# Editing an antibody Fv against a GRAM domain-containing protein

The target, a GRAM domain-containing protein from Lentilactobacillus senioris: MQDQMNGLQGTVTLGNNGIEFERQFKNGFIQIPYNQIEQVQVQIAFGKFYRGFYLITKDGKKINILTRKTKQVIHVFNRKLENGQIVRYRRNQK

The starting Fv: VH: QVKLVESGGGVVQPGRSLRLSCEASGFAVRKRNMHWVRQAPGKGLEWVAVIIRDGRLKYYADSVKGRFTISRDNSKNTVFMQMDSLRAEDTAVYYCHRPPEPDKGDPDYWGQGTLVTVSS VL: DIQMTQSPSTLSASVGDRVTITCRASQSIGDQLAWYQQKAGKAPKLLIYKASNLDSGVPSRFSGSGSETDFTLTISSLQPDDVATYYCQQDVLAPYTFGQGTKVEIK

Folding the sequences together gives this model.
């Protein structure tokens, strides 16, 4: 099963220095260093199911990651980031 | 010698505003994520808000979102909570909280709290 | 929000008794659970972080166990100084919810 980054299919991997994404068919690679992550907004479906997350980077980019590994990724983020950086995703509505 | 001192509590009518302060000593507030936690009389603890150490990001409990604003003034080494449109259910002791960083040997610190009473 | 449910709400025991308090999360939180002690009229005090690690200066009669959704705080031999209300809190993601508390009393 393929993971997604901003709708592109590929594979999410947790490296020592950052979260990594390799596009399907080796069509690209990106690493987002942990120290460039400002906030992680965790997507919870049906009130209890970890679906994925948004990464908010220090330069203001918002990156959508969908993966079946979301629980494992949150565990790593809790070790690599600080308390207060990991939050529940909320839809922007009035 | 880390110390947190809350102030600004009092008795107000519903619909009014209050501003709480948490003055820190022994560390710089801009370097830490800082939280507010409240406790209604005779009730349990309720997490309220966090300001992330760089001050750009803030997060609130659903019960206060849209009415409360956490902020800080680094020159006064103070965290604030502006509380607007107060309701009776906001009656509580409000604690300023700096969670531990056990990997760095940083202990858990709480202020002694400031009481807010919202009644007609 | 991740709901934290503590049991029991109130517990009365004799000095020397083994006391067990449970905390259940509505979804997995890994090991990201803290236990706090609060004595009447005082701010809370951290006892245990990451489910099982004693905070500095906490008596060794306190211990924590569990992972994922089910967690336990144990006092191996209850002392008068342990009369307090105990709270669990998840710290995996905000809102950082607390359990409703367990009041411990001496008979």
């Amino acid at each position: 099963m393929q993971d997604q980054m901003n709708g592109l299919q590929g594979t999410v991997t947790l490296g020592n220095n950052g979260i990594e994404f390799e596009r399907q068919f080796k069509n690209g690679f990106i690493q987002i260093p942990y120290n460039q992550i400002e906030q992680v907004q965790v997507q919870i479906a049906f009130g209890k199911f970890y679906r994925g997350f948004y990464l908010i980077t220090k330069d203001g980019k918002k990156i959508n990651i969908l993966t079946r590994k979301t629980k494992q990724v949150i565990h790593v983020f809790n070790r690599k980031l600080e308390n207060g950086q990991i939050v529940r995703y909320r839809r922007n509505q009035k | 010698q880390v110390k947190l001192v809350e102030s600004g509590g009092g008795v107000v009518q519903p619909g009014r505003s209050l501003r709480l302060s948490c003055e820190a000593s022994g560390f710089a507030v801009r370097k830490r994520n800082m939280h507010w936690v409240r406790q209604a009389p005779g009730k349990g603890l309720e997490w309220v808000a966090v300001i992330i150490r760089d001050g750009r990001l803030k997060y609130y409990a659903d019960s206060v979102k849209g009415r409360f604003t956490i902020s800080r003034d680094n020159s006064k080494n103070t965290v604030f909570m502006q509380m607007d449109s107060l309701r009776a259910e906001d009656t509580a002791v409000y604690y300023c909280h700096r969670p531990p960083e056990p990997d760095k040997g940083d202990p858990d610190y709480w202020g002694q709290g400031t009481l807010v009473t919202v009644s007609s | 929000d991740i709901q934290m449910t503590q049991s029991p709400s109130t517990l009365s025991a004799s000095v020397g008794d083994r006391v067990t308090i449970t905390c259940r999360a509505s979804q997995s939180i890994g090991d990201q659970l803290a236990w706090y002690q609060q004595k009447a009229g005082k701010a809370p005090k951290l006892l245990i972080y990451k489910a099982s690690n004693l905070d500095s200066g906490v008596p060794s009669r306190f211990s924590g166990s569990g992972s994922e959704t089910d967690f336990t705080l144990t006092i191996s031999s209850l002392q008068p100084d342990d009369v307090a209300t105990y709270y669990c809190q998840q710290d995996v993601l905000a809102p950082y919810t607390f359990g409703q508390g367990t009041k411990v009393e001496i008979k």

The site runs along the target's Lys71–Lys80 helix, through the Leu81–Gln85 loop and into the Ile86–Arg88 strand, with Arg90 just beyond. Neighbouring strands contribute Glu38, Gln39, Val42, Lys48 and Tyr50. Antibody residues are numbered sequentially along each chain.

All structures here are computed, and every binding effect drawn from them is a prediction rather than a measurement.

## Heavy-chain Gly55 to Ser

The predicted effect of this edit on binding, judged against the starting design, is a large improvement. Glycine at this CDR-H2 position makes no lasting contact, whereas serine hydrogen-bonds to target Glu38, plausibly because a small hydroxyl donor suits the carboxylate. Heavy-chain Arg32 also gains a salt bridge to target Glu82, though some packing is lost elsewhere. This mutant becomes the running best.

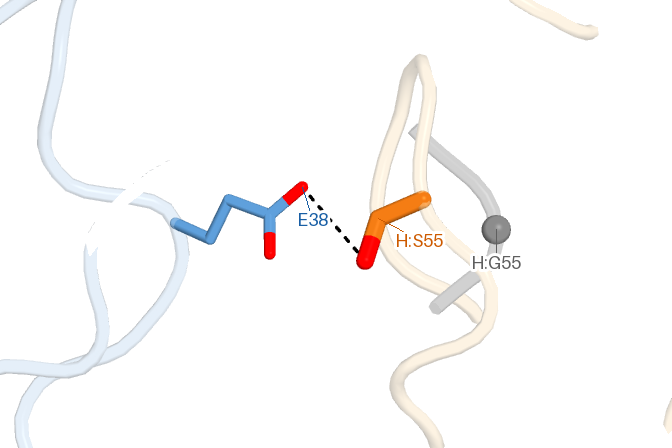
Heavy-chain Gly55 to Ser beside target Glu38, with the old binder laid onto the new pose, the old residue gray, the new orange and the target blue. In every panel, a dashed line is a polar contact in that particular model; the text goes by what most predictions agree on, which may be fewer bonds.

## Heavy-chain Leu57 to Thr

All told, this mutant is predicted to bind much more weakly. The CDR-H2 leucine rests against target Glu38, Gln39 and Ile56, while the shorter threonine offers only a hydrogen bond to Glu38. In this setting, that bond apparently cannot repay the lost packing. Leucine stays.

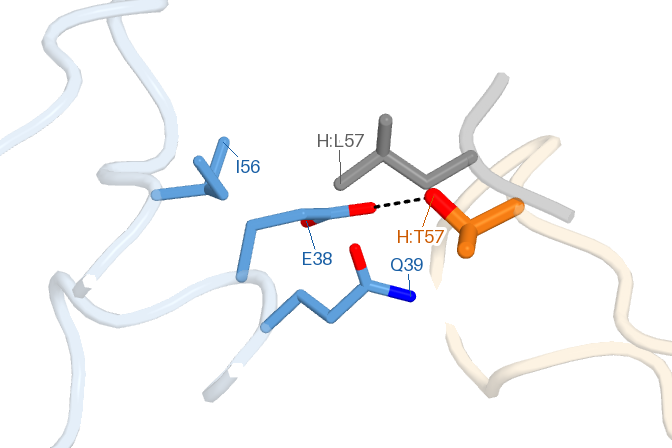
Heavy-chain Leu57 to Thr with target Glu38, Gln39 and Ile56.

## Heavy-chain Arg53 to Lys and Glu101 to Leu

With these edits, the binder is expected to bind more tightly. Lysine preserves the CDR-H2 salt bridge to target Glu82. In CDR-H3, leucine lies against Glu82 as glutamate did, without bringing a second negative charge close. Relief of repulsion is a likely explanation, although neither edit is tested alone. Both are carried forward.

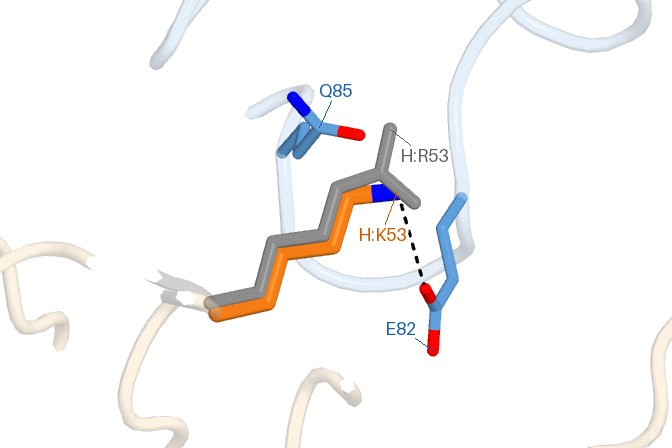
Heavy-chain Arg53 to Lys with target Glu82 and Gln85.

## Heavy-chain Tyr59 to Val

Relative to the running best, the computed effect is a reduction in binding. The CDR-H2 tyrosine lies across target Val87 and Arg90 and hydrogen-bonds to Arg90 and the Arg88 backbone. Valine retains only the Val87 contact, and heavy-chain Tyr60 loses its backbone bond to Arg90. The ring's reach and its hydroxyl seem to matter, and tyrosine stays.

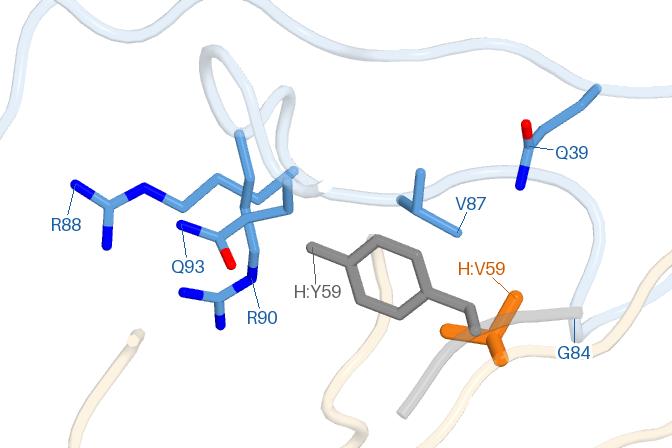
Heavy-chain Tyr59 to Val near target Val87, Arg88 and Arg90.

## Heavy-chain Leu101 to Ser and light-chain Asp31 to Glu

Overall, this mutant is predicted to bind about as well as the running best. Serine gives up leucine's contact with target Glu82, while neighbouring heavy-chain Pro102 settles against Leu81 and Glu82. In CDR-L1, the longer glutamate reaches target His75, which aspartate only grazes. Gains and losses may cancel, and neither edit is kept.

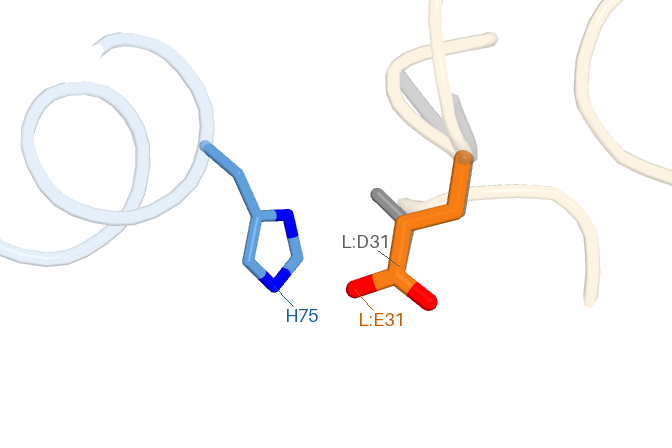
Light-chain Asp31 to Glu beside target His75.

## Heavy-chain Asp54 to Trp and Tyr59 to Arg, light-chain Gln32 to Tyr and Asp91 to Ser

With these edits, the binder is expected to bind far less tightly. Arg59 keeps tyrosine's contacts with target Val87 and Arg88 but loses Arg90, and puts positive charge near those arginines. Tyr32 in CDR-L1 adds contact with target His75, while positions 54 and 91 remain marginal. Losing Arg90 echoes the valine mutant, though the cause is not isolated. None is kept.

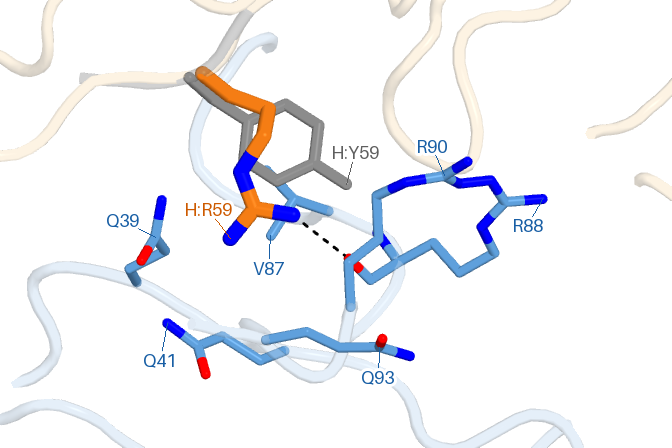
Heavy-chain Tyr59 to Arg near target Val87, Arg88 and Arg90.

## Heavy-chain Leu57 to Thr and Asp106 to Ser, light-chain Gly30 to Asn and Val92 to Ile

Judged against the running best, the predicted effect is an improvement. Asn30 in CDR-L1 meets target Lys71 and hydrogen-bonds to its backbone, where glycine made no stable contact. Ile92 in CDR-L3 reaches target Ile74 while preserving the backbone bond to Asn78. Position 106 stays clear of the target, though heavy-chain Pro102 gains contact with Arg79, Leu81 and Glu82.

Thr57 again trades leucine's broader packing for a bond to target Glu38, now also resting against it. Since it fared poorly alone, its companions or the changed background may offset its cost. All four edits are carried forward.

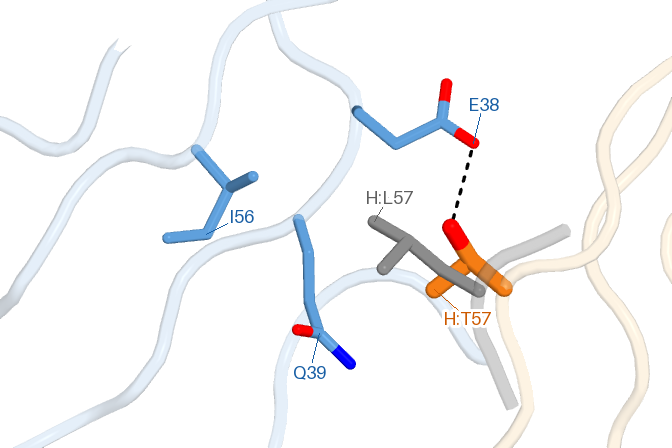
Heavy-chain Leu57 to Thr with target Glu38, Gln39 and Ile56.

## Heavy-chain Ile52 to Thr

All told, this mutant is modelled as binding about equally well. The CDR-H2 isoleucine covers target Gly84 and Gln85, whereas threonine hydrogen-bonds to Glu38. Heavy-chain Ser55 loses its own bond to Glu38, so one donor seems simply to replace another. Isoleucine stays.

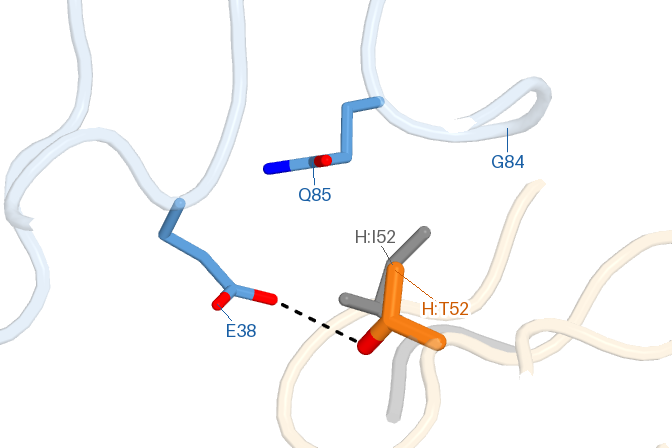
Heavy-chain Ile52 to Thr with target Glu38, Gly84 and Gln85.

## Heavy-chain Lys31 to Gly, light-chain Asn30 to Asp, Asp91 to Phe and Leu93 to Met

With these edits, the binder is expected to bind much less tightly. Asp30 leaves target Lys71 for His75, and position 31 remains peripheral. In CDR-L3, Phe91 meets target Asn83, and Met93 extends leucine's contacts to Ile44 and Tyr50. However, light-chain Ile92 loses its backbone bond to Asn78, and heavy-chain His35 its packing against Asn83. The new side chains may disturb established contacts, and none is kept.

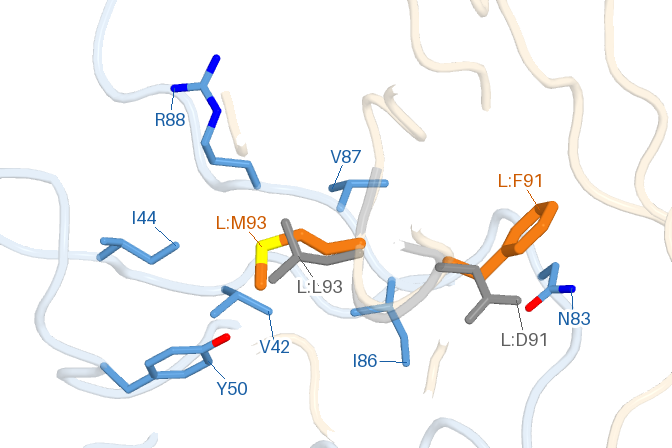
Light-chain Leu93 to Met and Asp91 to Phe near target Val42, Ile44, Tyr50 and Asn83.

## Heavy-chain Val50 to Ile, Lys53 to Phe and Ser55 to Asn, light-chain Pro95 to Ser

The computed effect on binding is a large reduction, and the pose shifts. In CDR-H2, Phe53 trades the salt bridge with target Glu82 for contact with Asn83 and Gln85, Asn55 loses the Glu38 bond, and Ile50 leaves Gly84. Position 95 in CDR-L3 stays marginal. Heavy-chain Arg32 also releases Glu82, so poorer pairing with the target's acids probably contributes. The running best stands.

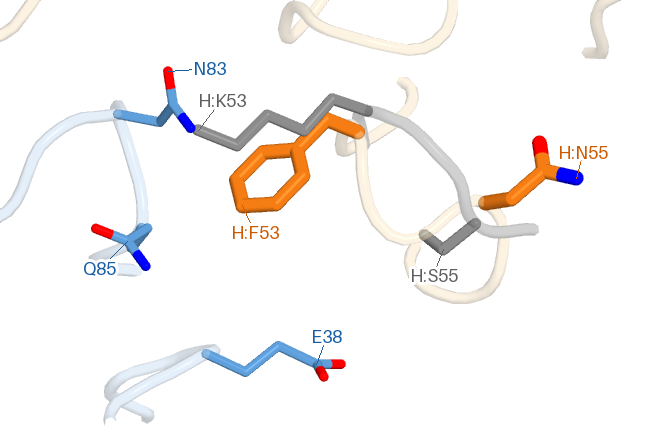
Heavy-chain Lys53 to Phe and Ser55 to Asn near target Glu38, Asn83 and Gln85, with the old binder laid onto the new pose.

## Heavy-chain Ile52 to Thr, light-chain Ala94 to Met, Pro95 to Phe and Tyr96 to Pro

This mutant is predicted to bind far more weakly, and cannot be placed reliably on the target. In the running best, Ala94 pairs backbone to backbone with target Ile86 and Arg88, and Tyr96 hydrogen-bonds to the Gly84 and Ile86 backbone. Moving a proline and adding bulk could reshape CDR-L3. Because Thr52 alone is neutral, suspicion falls on the light-chain edits. None is kept.

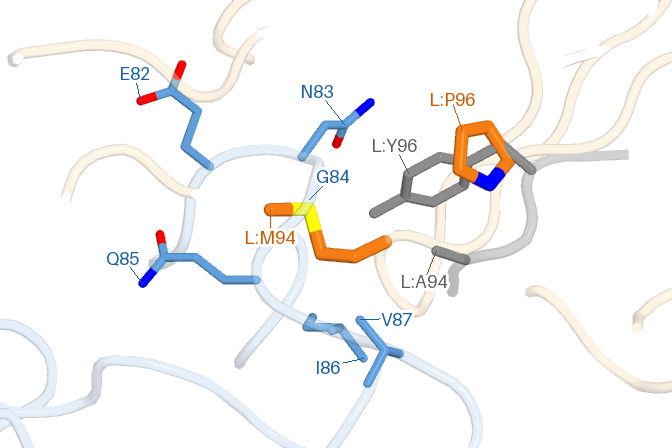
Light-chain Ala94 to Met and Tyr96 to Pro near target Gly84, Ile86 and Val87, with the mutant laid onto the earlier design's pose.

## Heavy-chain Arg32 to Lys, Asn33 to Pro, Val50 to Ile and Pro102 to Glu

With these edits, much looser binding is expected. In CDR-H1, Lys32 loses arginine's salt bridge to target Glu82, and Pro33, lacking any donor, loses asparagine's hydrogen bonds to Glu82 and Asn83. Ile50 only skims Gly84, and Glu102 gives up proline's packing against Arg79, Leu81 and Glu82. The losses converge on one target loop, but their shares are unknown. All are discarded.

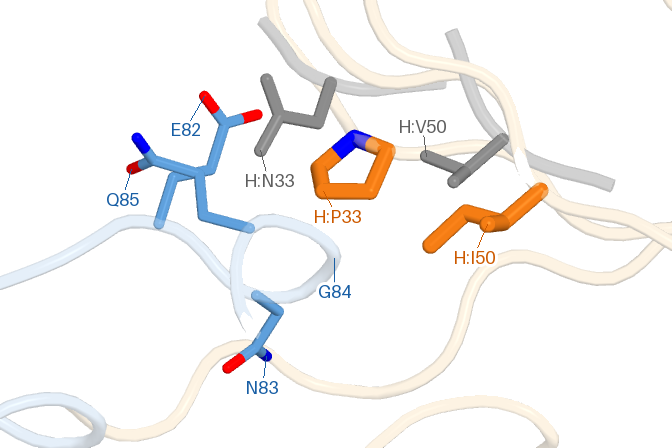
Heavy-chain Asn33 to Pro and Val50 to Ile beside target Glu82, Asn83 and Gly84.

## Heavy-chain Lys53 to Asn and Tyr59 to Trp, light-chain Gln27 to Arg and Asp91 to Arg

Against the running best, the predicted effect is a large reduction, with no dependable model of the complex. Asn53 lacks the charge that pairs with target Glu82, and Trp59 lacks tyrosine's hydroxyl. Arg27 replaces a CDR-L1 glutamine that touches target Lys48 and bonds to Tyr50, while Arg91 adds bulk near Asn78 and Asn83. Any of these could contribute, and none is kept.

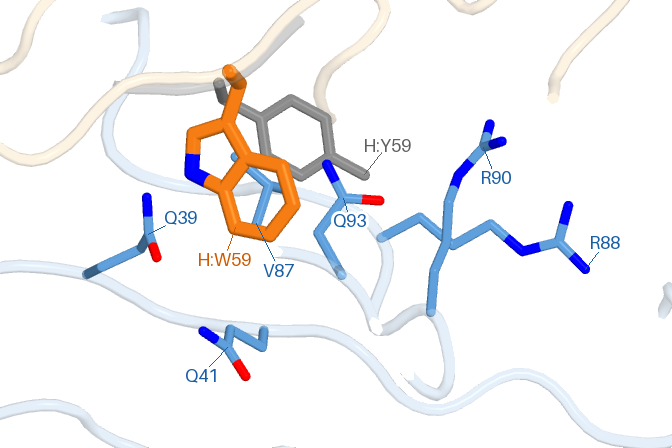
Heavy-chain Tyr59 to Trp near target Val87, Arg88 and Arg90.

## Heavy-chain His35 to Ser, Thr57 to Asn and Asp103 to Gln, light-chain Gln32 to Asn

All told, this mutant is modelled as binding much more weakly. Ser35 in CDR-H1 loses histidine's hold on target Asn83, Gln103 in CDR-H3 leaves Arg79, and the shorter Asn32 scarcely reaches Asn78. Asn57 bonds to target Gln39 and the Glu38 backbone, which apparently cannot compensate. Heavy-chain Arg32 again releases Glu82. The running best is unchanged.

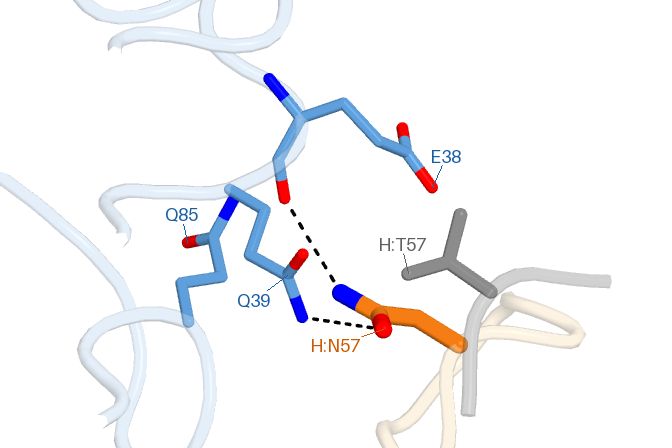
Heavy-chain Thr57 to Asn with target Glu38, Gln39 and Gln85.

## Heavy-chain Asn33 to Ile and light-chain Leu93 to Ile

With these edits, the binder is expected to bind far less tightly. Ile33 touches target Glu82, Gly84 and Gln85, but its side chain cannot reproduce asparagine's bonds to the Glu82 and Asn83 backbone. Ile93, branching closer to its backbone than leucine, exchanges target Ile86 for Tyr50. Either change could be costly, and neither is kept.

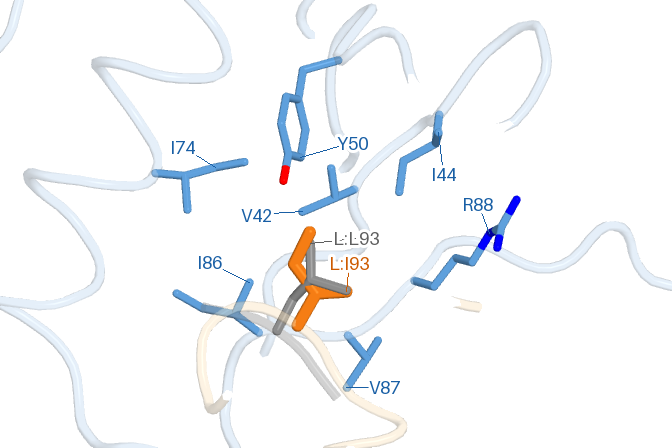
Light-chain Leu93 to Ile near target Val42, Tyr50, Ile86 and Val87.

## The resulting design and the target's preferences

The best design overall is predicted to bind far more strongly than the start, with a confidently modelled interface. It carries heavy-chain Arg53 to Lys, Gly55 to Ser, Leu57 to Thr, Glu101 to Leu and Asp106 to Ser, plus light-chain Gly30 to Asn and Val92 to Ile.

Its sequence: VH: QVKLVESGGGVVQPGRSLRLSCEASGFAVRKRNMHWVRQAPGKGLEWVAVIIKDSRTKYYADSVKGRFTISRDNSKNTVFMQMDSLRAEDTAVYYCHRPPLPDKGSPDYWGQGTLVTVSS VL: DIQMTQSPSTLSASVGDRVTITCRASQSINDQLAWYQQKAGKAPKLLIYKASNLDSGVPSRFSGSGSETDFTLTISSLQPDDVATYYCQQDILAPYTFGQGTKVEIK

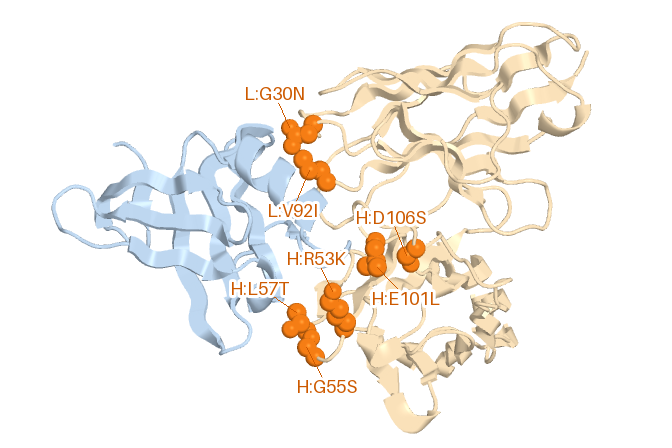
The whole final complex, target pale blue and binder pale orange, with side chains that differ from the start as orange spheres.

Around target Glu82, the predictions favor positive charges at heavy-chain 32 and 53 and an uncharged residue at 101, with heavy-chain Asn33 and His35 bonding to the loop's backbone. Target Glu38 suits a small hydroxyl donor, most clearly heavy-chain Ser55, while Val87, Arg88 and Arg90 suit heavy-chain Tyr59. The preferred CDR-L3 keeps Leu93 against target Val42 and Ile86, Ala94 paired with the strand, and Tyr96 bonded to the target backbone. Light-chain Asn30 and Ile92 fit along the helix, although their support comes from combined edits.

The predictions weigh against shortening heavy-chain Tyr59, removing the partners of target Glu82, crowding CDR-L3, and assuming that a new hydrogen bond will repay lost packing.